# Designing a minibinder against a pyridoxamine 5'-phosphate oxidase domain protein

The target is a bacterial pyridoxamine 5'-phosphate oxidase N-terminal domain-containing protein.

Target sequence: MSDKAFIDKFLSEVRVCRFSVTRKDGGQLIRPIWYIWEDGKFLISTKVSGVHTRIVRRNPNISVCVDKDTRPYAAVVCEGVVELVEGVGKDHDLIGRCARRYLPPDMAEKFMAGPVAQVERVRFVVHPKRWTVWDQGAAPPFAARAGVYA

Starting binder: MKYLLEVQIGEVKKTYELDSDDAEQLKSVIKEIKDIIKEVLGEEFAEDIETDDDDSPEELLEFIKDIVKEYGGFEGSKASLIEI

Computed backbone of the complex, before any changes:
Amino acid sequence: MSDKAFIDKFLSEVRVCRFSVTRKDGGQLIRPIWYIWEDGKFLISTKVSGVHTRIVRRNPNISVCVDKDTRPYAAVVCEGVVELVEGVGKDHDLIGRCARRYLPPDMAEKFMAGPVAQVERVRFVVHPKRWTVWDQGAAPPFAARAGVYA
Amino acid sequence: MKYLLEVQIGEVKKTYELDSDDAEQLKSVIKEIKDIIKEVLGEEFAEDIETDDDDSPEELLEFIKDIVKEYGGFEGSKASLIEI
Repeated sequence: MSDKAFIDKFLSEVRVCRFSVTRKDGGQLIRPIWYIWEDGKFLISTKVSGVHTRIVRRNPNISVCVDKDTRPYAAVVCEGVVELVEGVGKDHDLIGRCARRYLPPDMAEKFMAGPVAQVERVRFVVHPKRWTVWDQGAAPPFAARAGVYA
Repeated sequence: MKYLLEVQIGEVKKTYELDSDDAEQLKSVIKEIKDIIKEVLGEEFAEDIETDDDDSPEELLEFIKDIVKEYGGFEGSKASLIEI
């Protein structure tokens, strides 16, 4: 059972993603960001004036990595294209879902009442193009299947 | 084109007459606003405000519009950009 089933399960577990964008000079900028995995897409709510937003407006090709930092290690890497959804106001619908996913209920309430939740946002809808899956905990030989030997 | 930019972050209020074709002026104004945001609101608000050396005037003006959008609706701040 398939990389798709593993990807769906792994991305539904509570982990931040590492979201990579490409600057004008070809340099890579990577930031940890909250996401929702839904209908085969990453949903990200971020500040309209953020550096990621500026870069994505120019170059929507991105990479997303989600990994497990305890043994046995696992990771999902996605190369995808961002669809920018503008005019979402504070995007409390999506950023609220993120807050409840990543924070205990009382902290999610405090976050949503706090200043970071009061900024104008844009939504990134990430459409996947290519996947790389690594699961050290899978039946042997996992490393041969994933091609990764650290 | 000429614009009047008004920004208030907490108690700090600034007014700028912008020339939308003057990239160096626009970068300087963005930097000053970033520094005010950092001092008044903290690094988590300011850390993502960056310009590139080869940003065009059009890209810089669009960035200023985004900053105005973000801080114009934010409690404890005001911002507006009006063509003059």

Every structure and binding outcome here is a computed prediction, and none has been measured.

## Binder helix 3 and the acidic loop

The first design is E70Q. In the binder's third helix, E70 hydrogen-bonds to target S49 and rests against V48 and V119. Predicted binding strength is higher than for the starting binder, making this the reference. Q70 keeps the hydrogen bonds and the V119 contact. An uncharged amide may sit more comfortably near the target's valines and acidic E120.

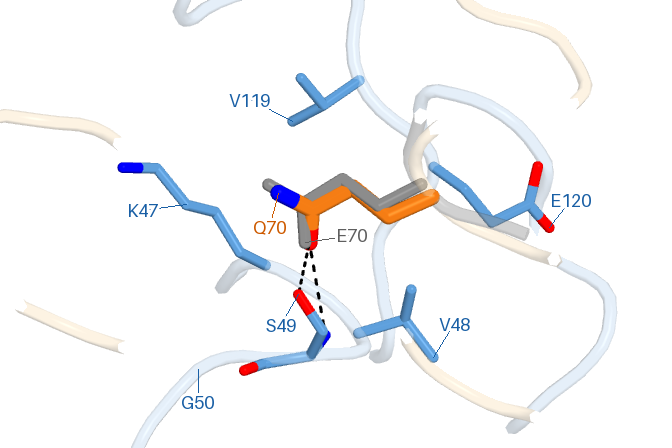
E70Q near target S49, V119 and E120, with the old side chain gray, the new one orange and target residues blue. Dashes in these pictures mark polar contacts in a single prediction; the text counts only contacts that most of the models share.

Next comes D52E, at a binder loop residue with no lasting target contact. It makes predicted binding no different, so the reference stays. The longer E52 forms salt bridges with target R23 and R58, but exposed ion pairs may only repay the cost of displacing water.

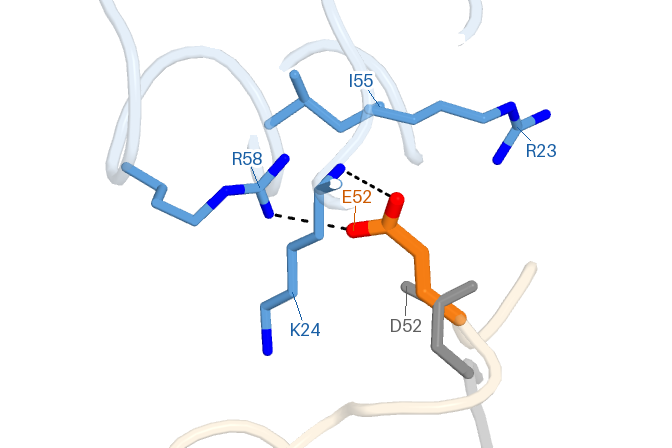
D52E with target R23, K24 and R58.

## The helices facing target P115 and S49

F45V and E62Q come together. F45, in binder helix 2, leans on target P115 and V116, while E62 has no regular partner. The modelled association is disfavored relative to the reference. V45 keeps those contacts and Q62 makes none, while binder K69 leaves target V48. Neither substitution can be singled out.

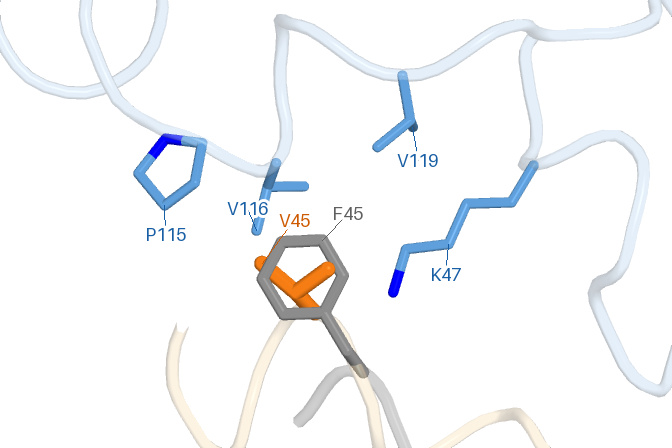
F45V with target K47, P115 and V116.

F45Y changes the same ring beside target P115, and F63I replaces one lying against target S49 and R54. The predicted grip loosens sharply, with no reliable bound structure. An added hydroxyl or a β-branched helix residue might fit poorly.

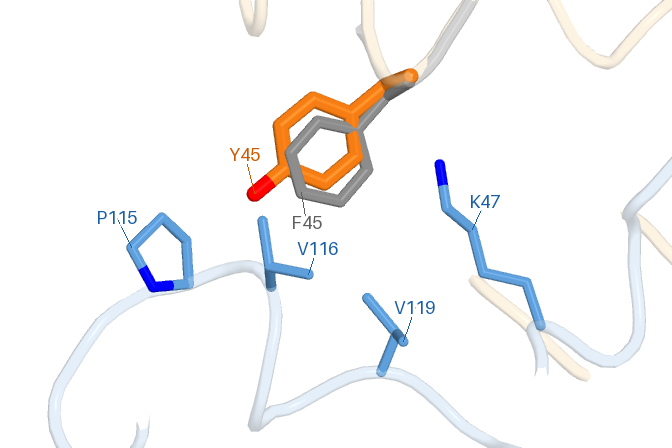
F45Y with target P115, V116 and V119.

D66K reverses a charge paired with target R57, and Q70N shortens the side chain bonded to target S49. Predicted affinity falls steeply, and the binder cannot be placed with confidence. Lysine could repel R57, and asparagine may not reach S49.

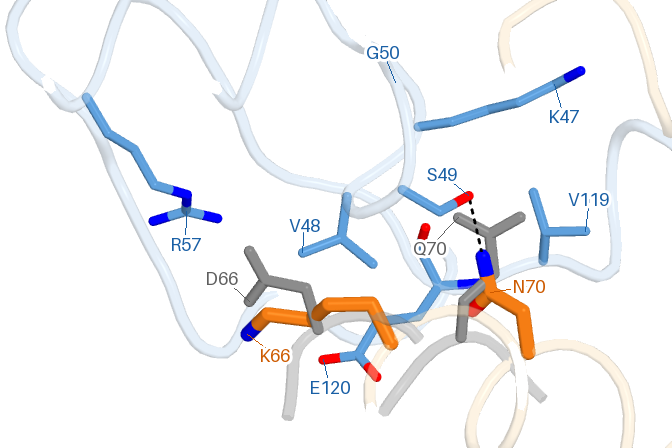
Q70N and D66K with target S49, R57 and V119.

Q70F removes the amide at target S49, while F74I alters a loop residue covering target P115, Q118 and V119. Computed binding strength seems level with the reference, which stays. F70 touches S49 and V119 without hydrogen bonds, and I74 retains only V119. Nonpolar contact may compensate for the lost bonds.

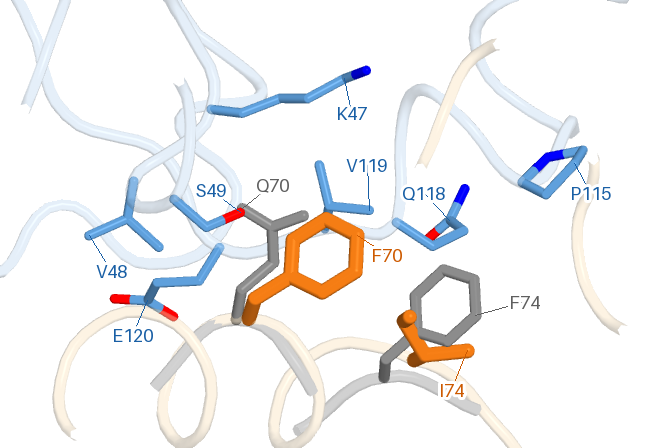
Q70F and F74I with target S49, P115 and V119.

The next design combines E44Q, E47R and D66E. Binder E44 bonds through its backbone to target K47, E47 grazes target R31, and D66 meets target V48, S49 and R57. The substitutions make predicted binding weaker. Q44 adds a V116 contact, and E66 keeps R57 but loses V48. Binder R47 bonds to R31 through its backbone but brings like charges together, a plausible penalty.

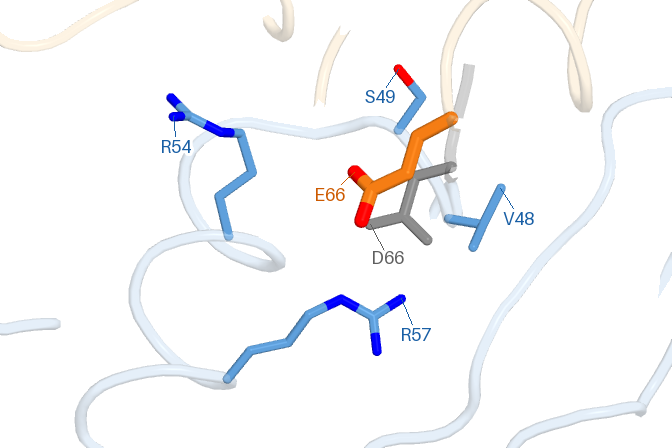
D66E with target V48, S49 and R57.

F45V and D52E return, now with F63L. In the reference, F45 touches target P115 and V116, D52 has no partner, and F63 meets target S49 and R54. The modelled association is favored, and all three carry forward. V45 keeps its neighbors, E52 pairs with target R23 and R58, and L63 retains R54. Since D52E alone was neutral and F45V appeared in a losing design, the gain may come from F63L or from the combination.

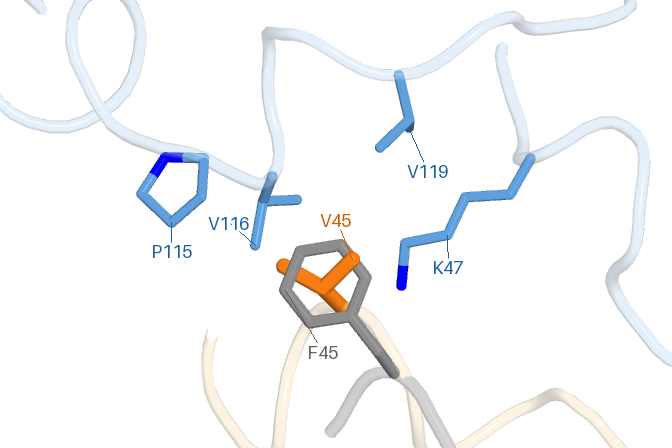
F45V with target P115, V116 and V119.

## The interface rim and the loop after helix 3

T15E, in a binder strand, and Y71I, in helix 3, change residues with no consistent target contact. The predicted grip tightens, giving a new reference. Neither new side chain engages the target. Binder D48 regains a salt bridge with target R31 while Q70 sheds some contacts, which leaves the gain unexplained.

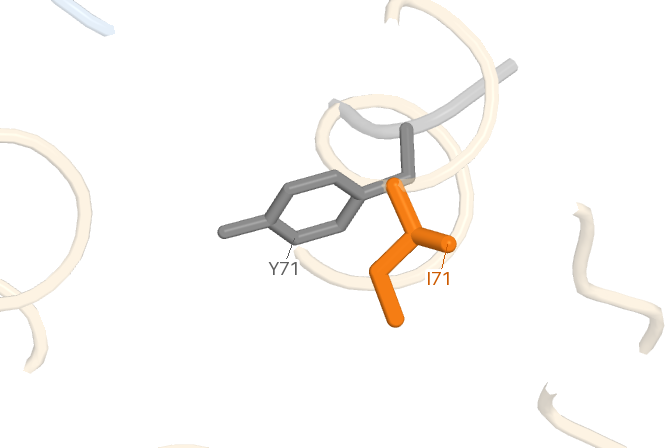
Y71I, with no target residue close enough to draw.

D55N neutralizes the binder's partner for target R54, and F74R replaces the ring over target P115, Q118 and V119. Predicted affinity falls a long way. N55 only brushes R54, and R74 bonds to the target backbone at P115 and Q118 but leaves V119. The lost salt bridge and lost nonpolar cover could both matter.

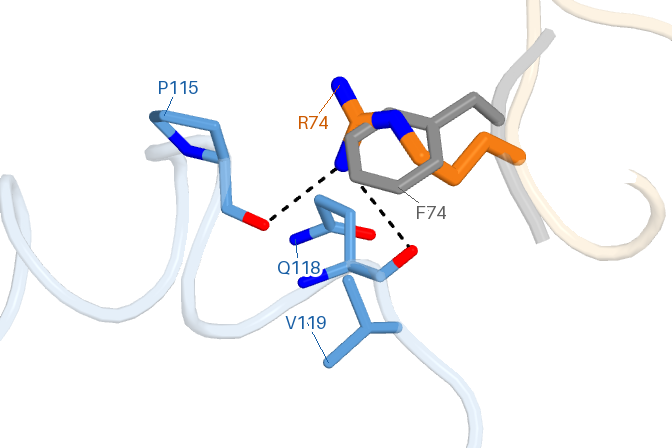
F74R with target P115, Q118 and V119.

D48N, E52D and I67Q follow. Binder D48 pairs with target R31 and K47, E52 pairs with target R23 and R58, and I67 skims target S49. Computed binding strength seems far lower than for the reference. N48 keeps only its backbone bond to target V51, D52 misses R58, and Q67 stays marginal. Lost charge pairing may contribute, as may a polar residue disturbing the binder's core.

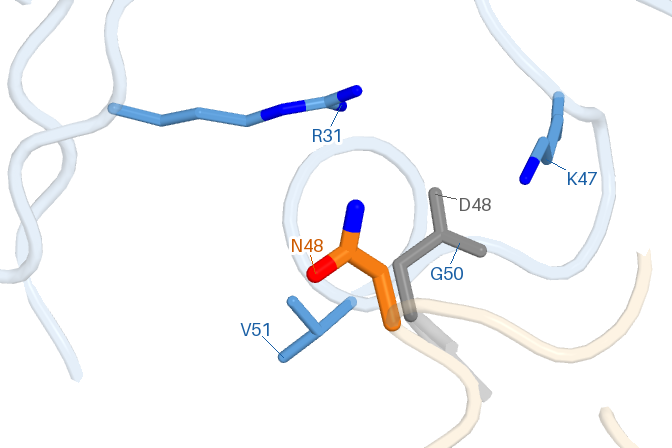
D48N with target R31, K47 and V51.

F74V shrinks the residue over target P115, Q118 and V119, and S77V changes a strand residue without a target partner. Together they make predicted binding stronger and enter the reference. V74 keeps the ring's contacts, V77 makes none, and target R31 switches from binder D48 to E50. The smaller side chain may allow closer seating, or V77 may steady its strand.

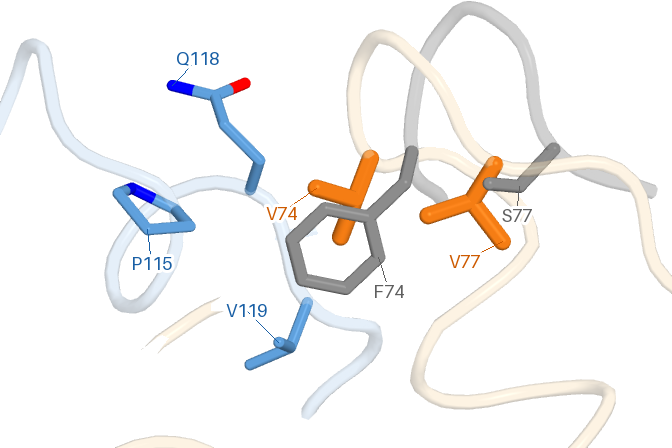
F74V and S77V with target P115, Q118 and V119.

## The acidic loop and its flanking helices

V45Y, E52W and D55W introduce aromatics. V45 rests on target P115 and V116, while E52 and D55 pair with target R23, R58 and R54. The modelled association is strongly disfavored, and no dependable complex emerges. Bulky rings probably substitute poorly for acids among these arginines.

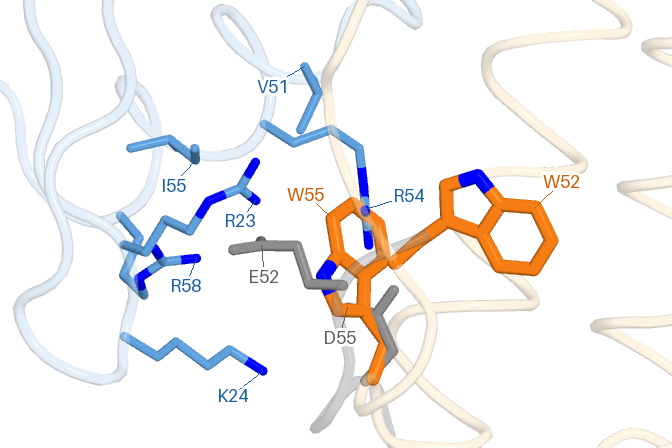
E52W and D55W overlaid on the reference pose, with target R23, R54 and R58.

D48W replaces an acid that pairs with target K47 and touches G50. The predicted grip neither tightens nor loosens, and D48 stays. W48 lies against target R31 and H52 and preserves the backbone bond to V51. This new surface may offset the salt bridges lost here and at binder E50.

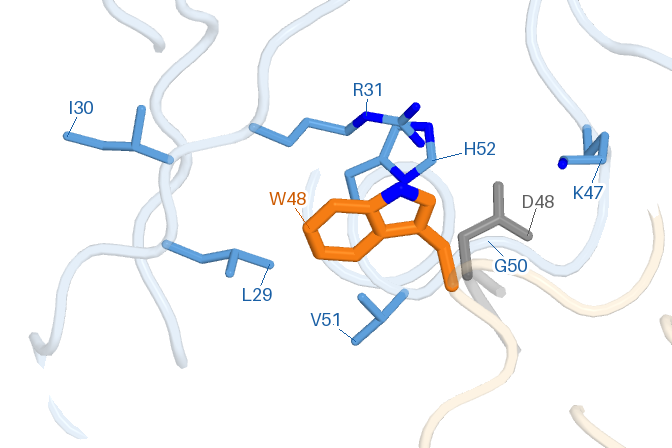
D48W with target R31, K47, V51 and H52.

L41D, E50N and D55H are next. L41 grazes target P115, E50 pairs with target R23 and R31, and D55 with target R54. Predicted affinity falls heavily, leaving the binding mode uncertain. The loop loses acids facing arginines, and D41 may also unsettle the binder's fold.

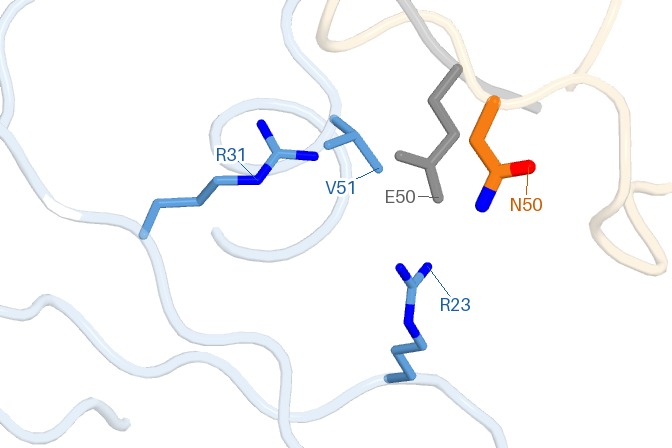
E50N overlaid on the reference pose, with target R23, R31 and V51.

D55S removes the acid facing target R54, and Q70P replaces the glutamine nestled among target K47, V48, S49 and V119. Computed binding strength seems much lower than for the reference. S55 only skims target K24, and P70 only E120. Proline likely distorts helix 3, compounding the lost salt bridge.

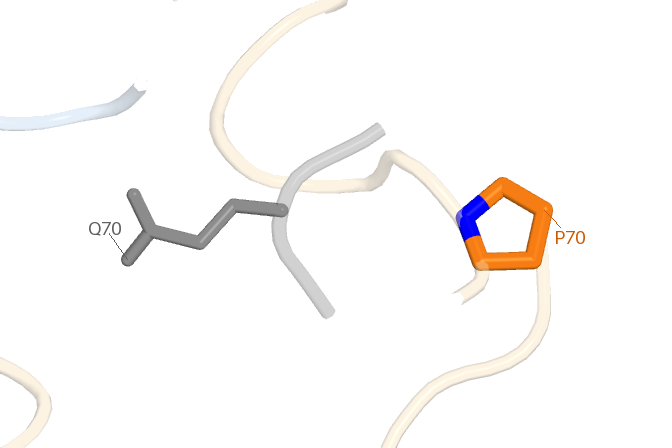
Q70P with the old binder overlaid on the new pose and no target residue close enough to draw.

I49H changes a binder loop residue that hardly meets target S49. It makes predicted binding much weaker. H49 gains a hydrogen bond and closer contact with S49, so the contacts do not explain the loss. Isoleucine may support the loop from within.

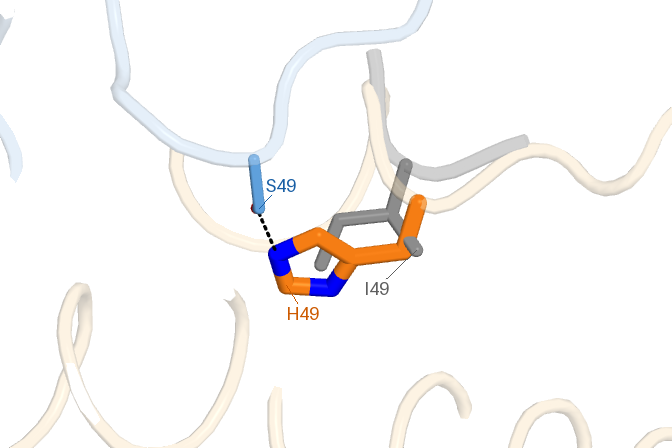
I49H with target S49.

D48E, D55N and E59R alter the binder's partners for target K47, R54 and K24, respectively. The modelled association is heavily disfavored, with no trustworthy placement. Removing one negative charge and reversing another probably clashes with this basic surface.

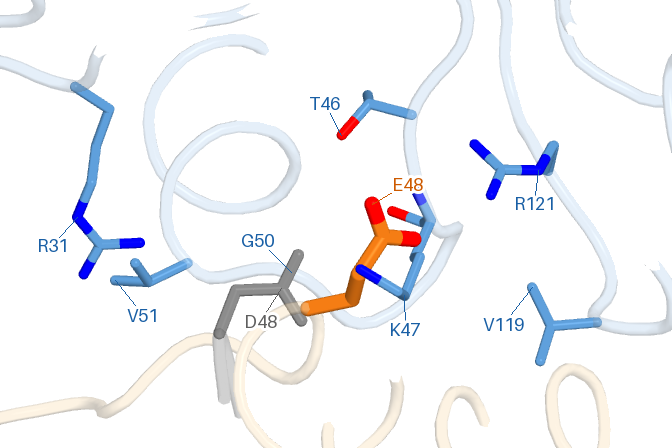
D48E overlaid on the reference pose, with target R31, K47 and V51.

I49P replaces the isoleucine skimming target S49, and V74Y enlarges the residue over target P115, Q118 and V119. The predicted grip loosens greatly. P49 remains marginal, while Y74 keeps its neighbors and bonds to the P115 backbone. Binder V45 loses target V116 and E50 loses target R23. As with histidine, losing I49 may disturb the loop, though V74Y could contribute.

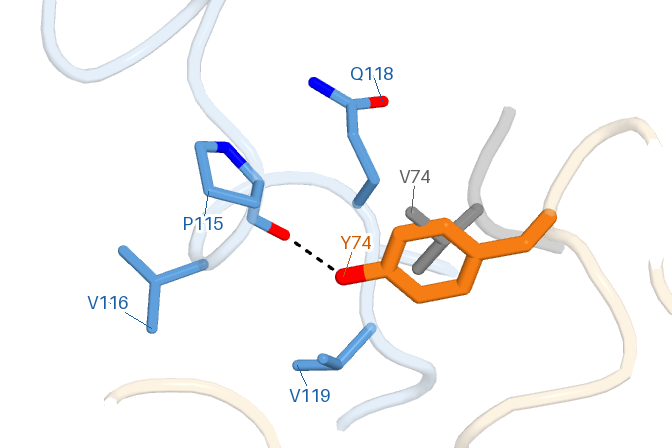
V74Y with target P115, Q118 and V119.

## What this target wants

The best design carries T15E, F45V, D52E, F63L, E70Q, Y71I, F74V and S77V. Its modelled interface is confident, and it is predicted to bind far better than the starting binder.

Final binder: MKYLLEVQIGEVKKEYELDSDDAEQLKSVIKEIKDIIKEVLGEEVAEDIETEDDDSPEELLELIKDIVKQIGGVEGVKASLIEI

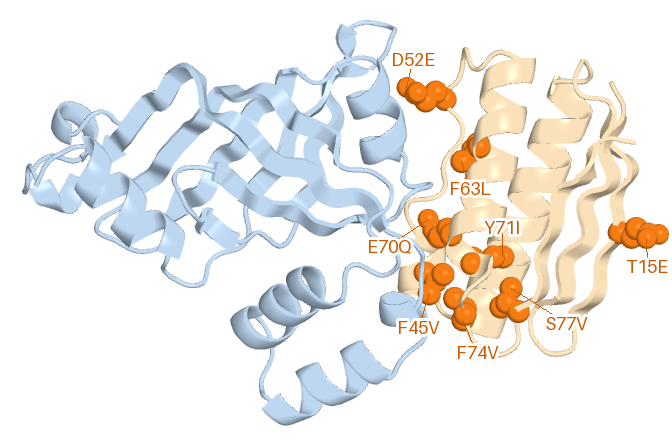
The final complex, with the target pale blue, the binder pale orange and side chains changed from the start as orange spheres.

The predictions favor an acidic binder face: E50, E52, D54, D55, E59 and D66 meet target R23, K24, R31, R54, R57 and R58. Every design that replaces D55 fares far worse, though always alongside other substitutions. Position 48 accepts aspartate or tryptophan, both keeping the backbone bond to target V51.

They also favor glutamine over glutamate at binder position 70, beside target S49, and compact nonpolar residues nearby: valines at 45 and 74 on the target's P115 to V119 stretch, and leucine at 63 against target R54. Binder I49 is worth keeping despite its slight contact. The changes to avoid, mostly judged in combination, are positive charges facing the target's basic residues, tyrosine at 45, and proline in helix 3 or at 49.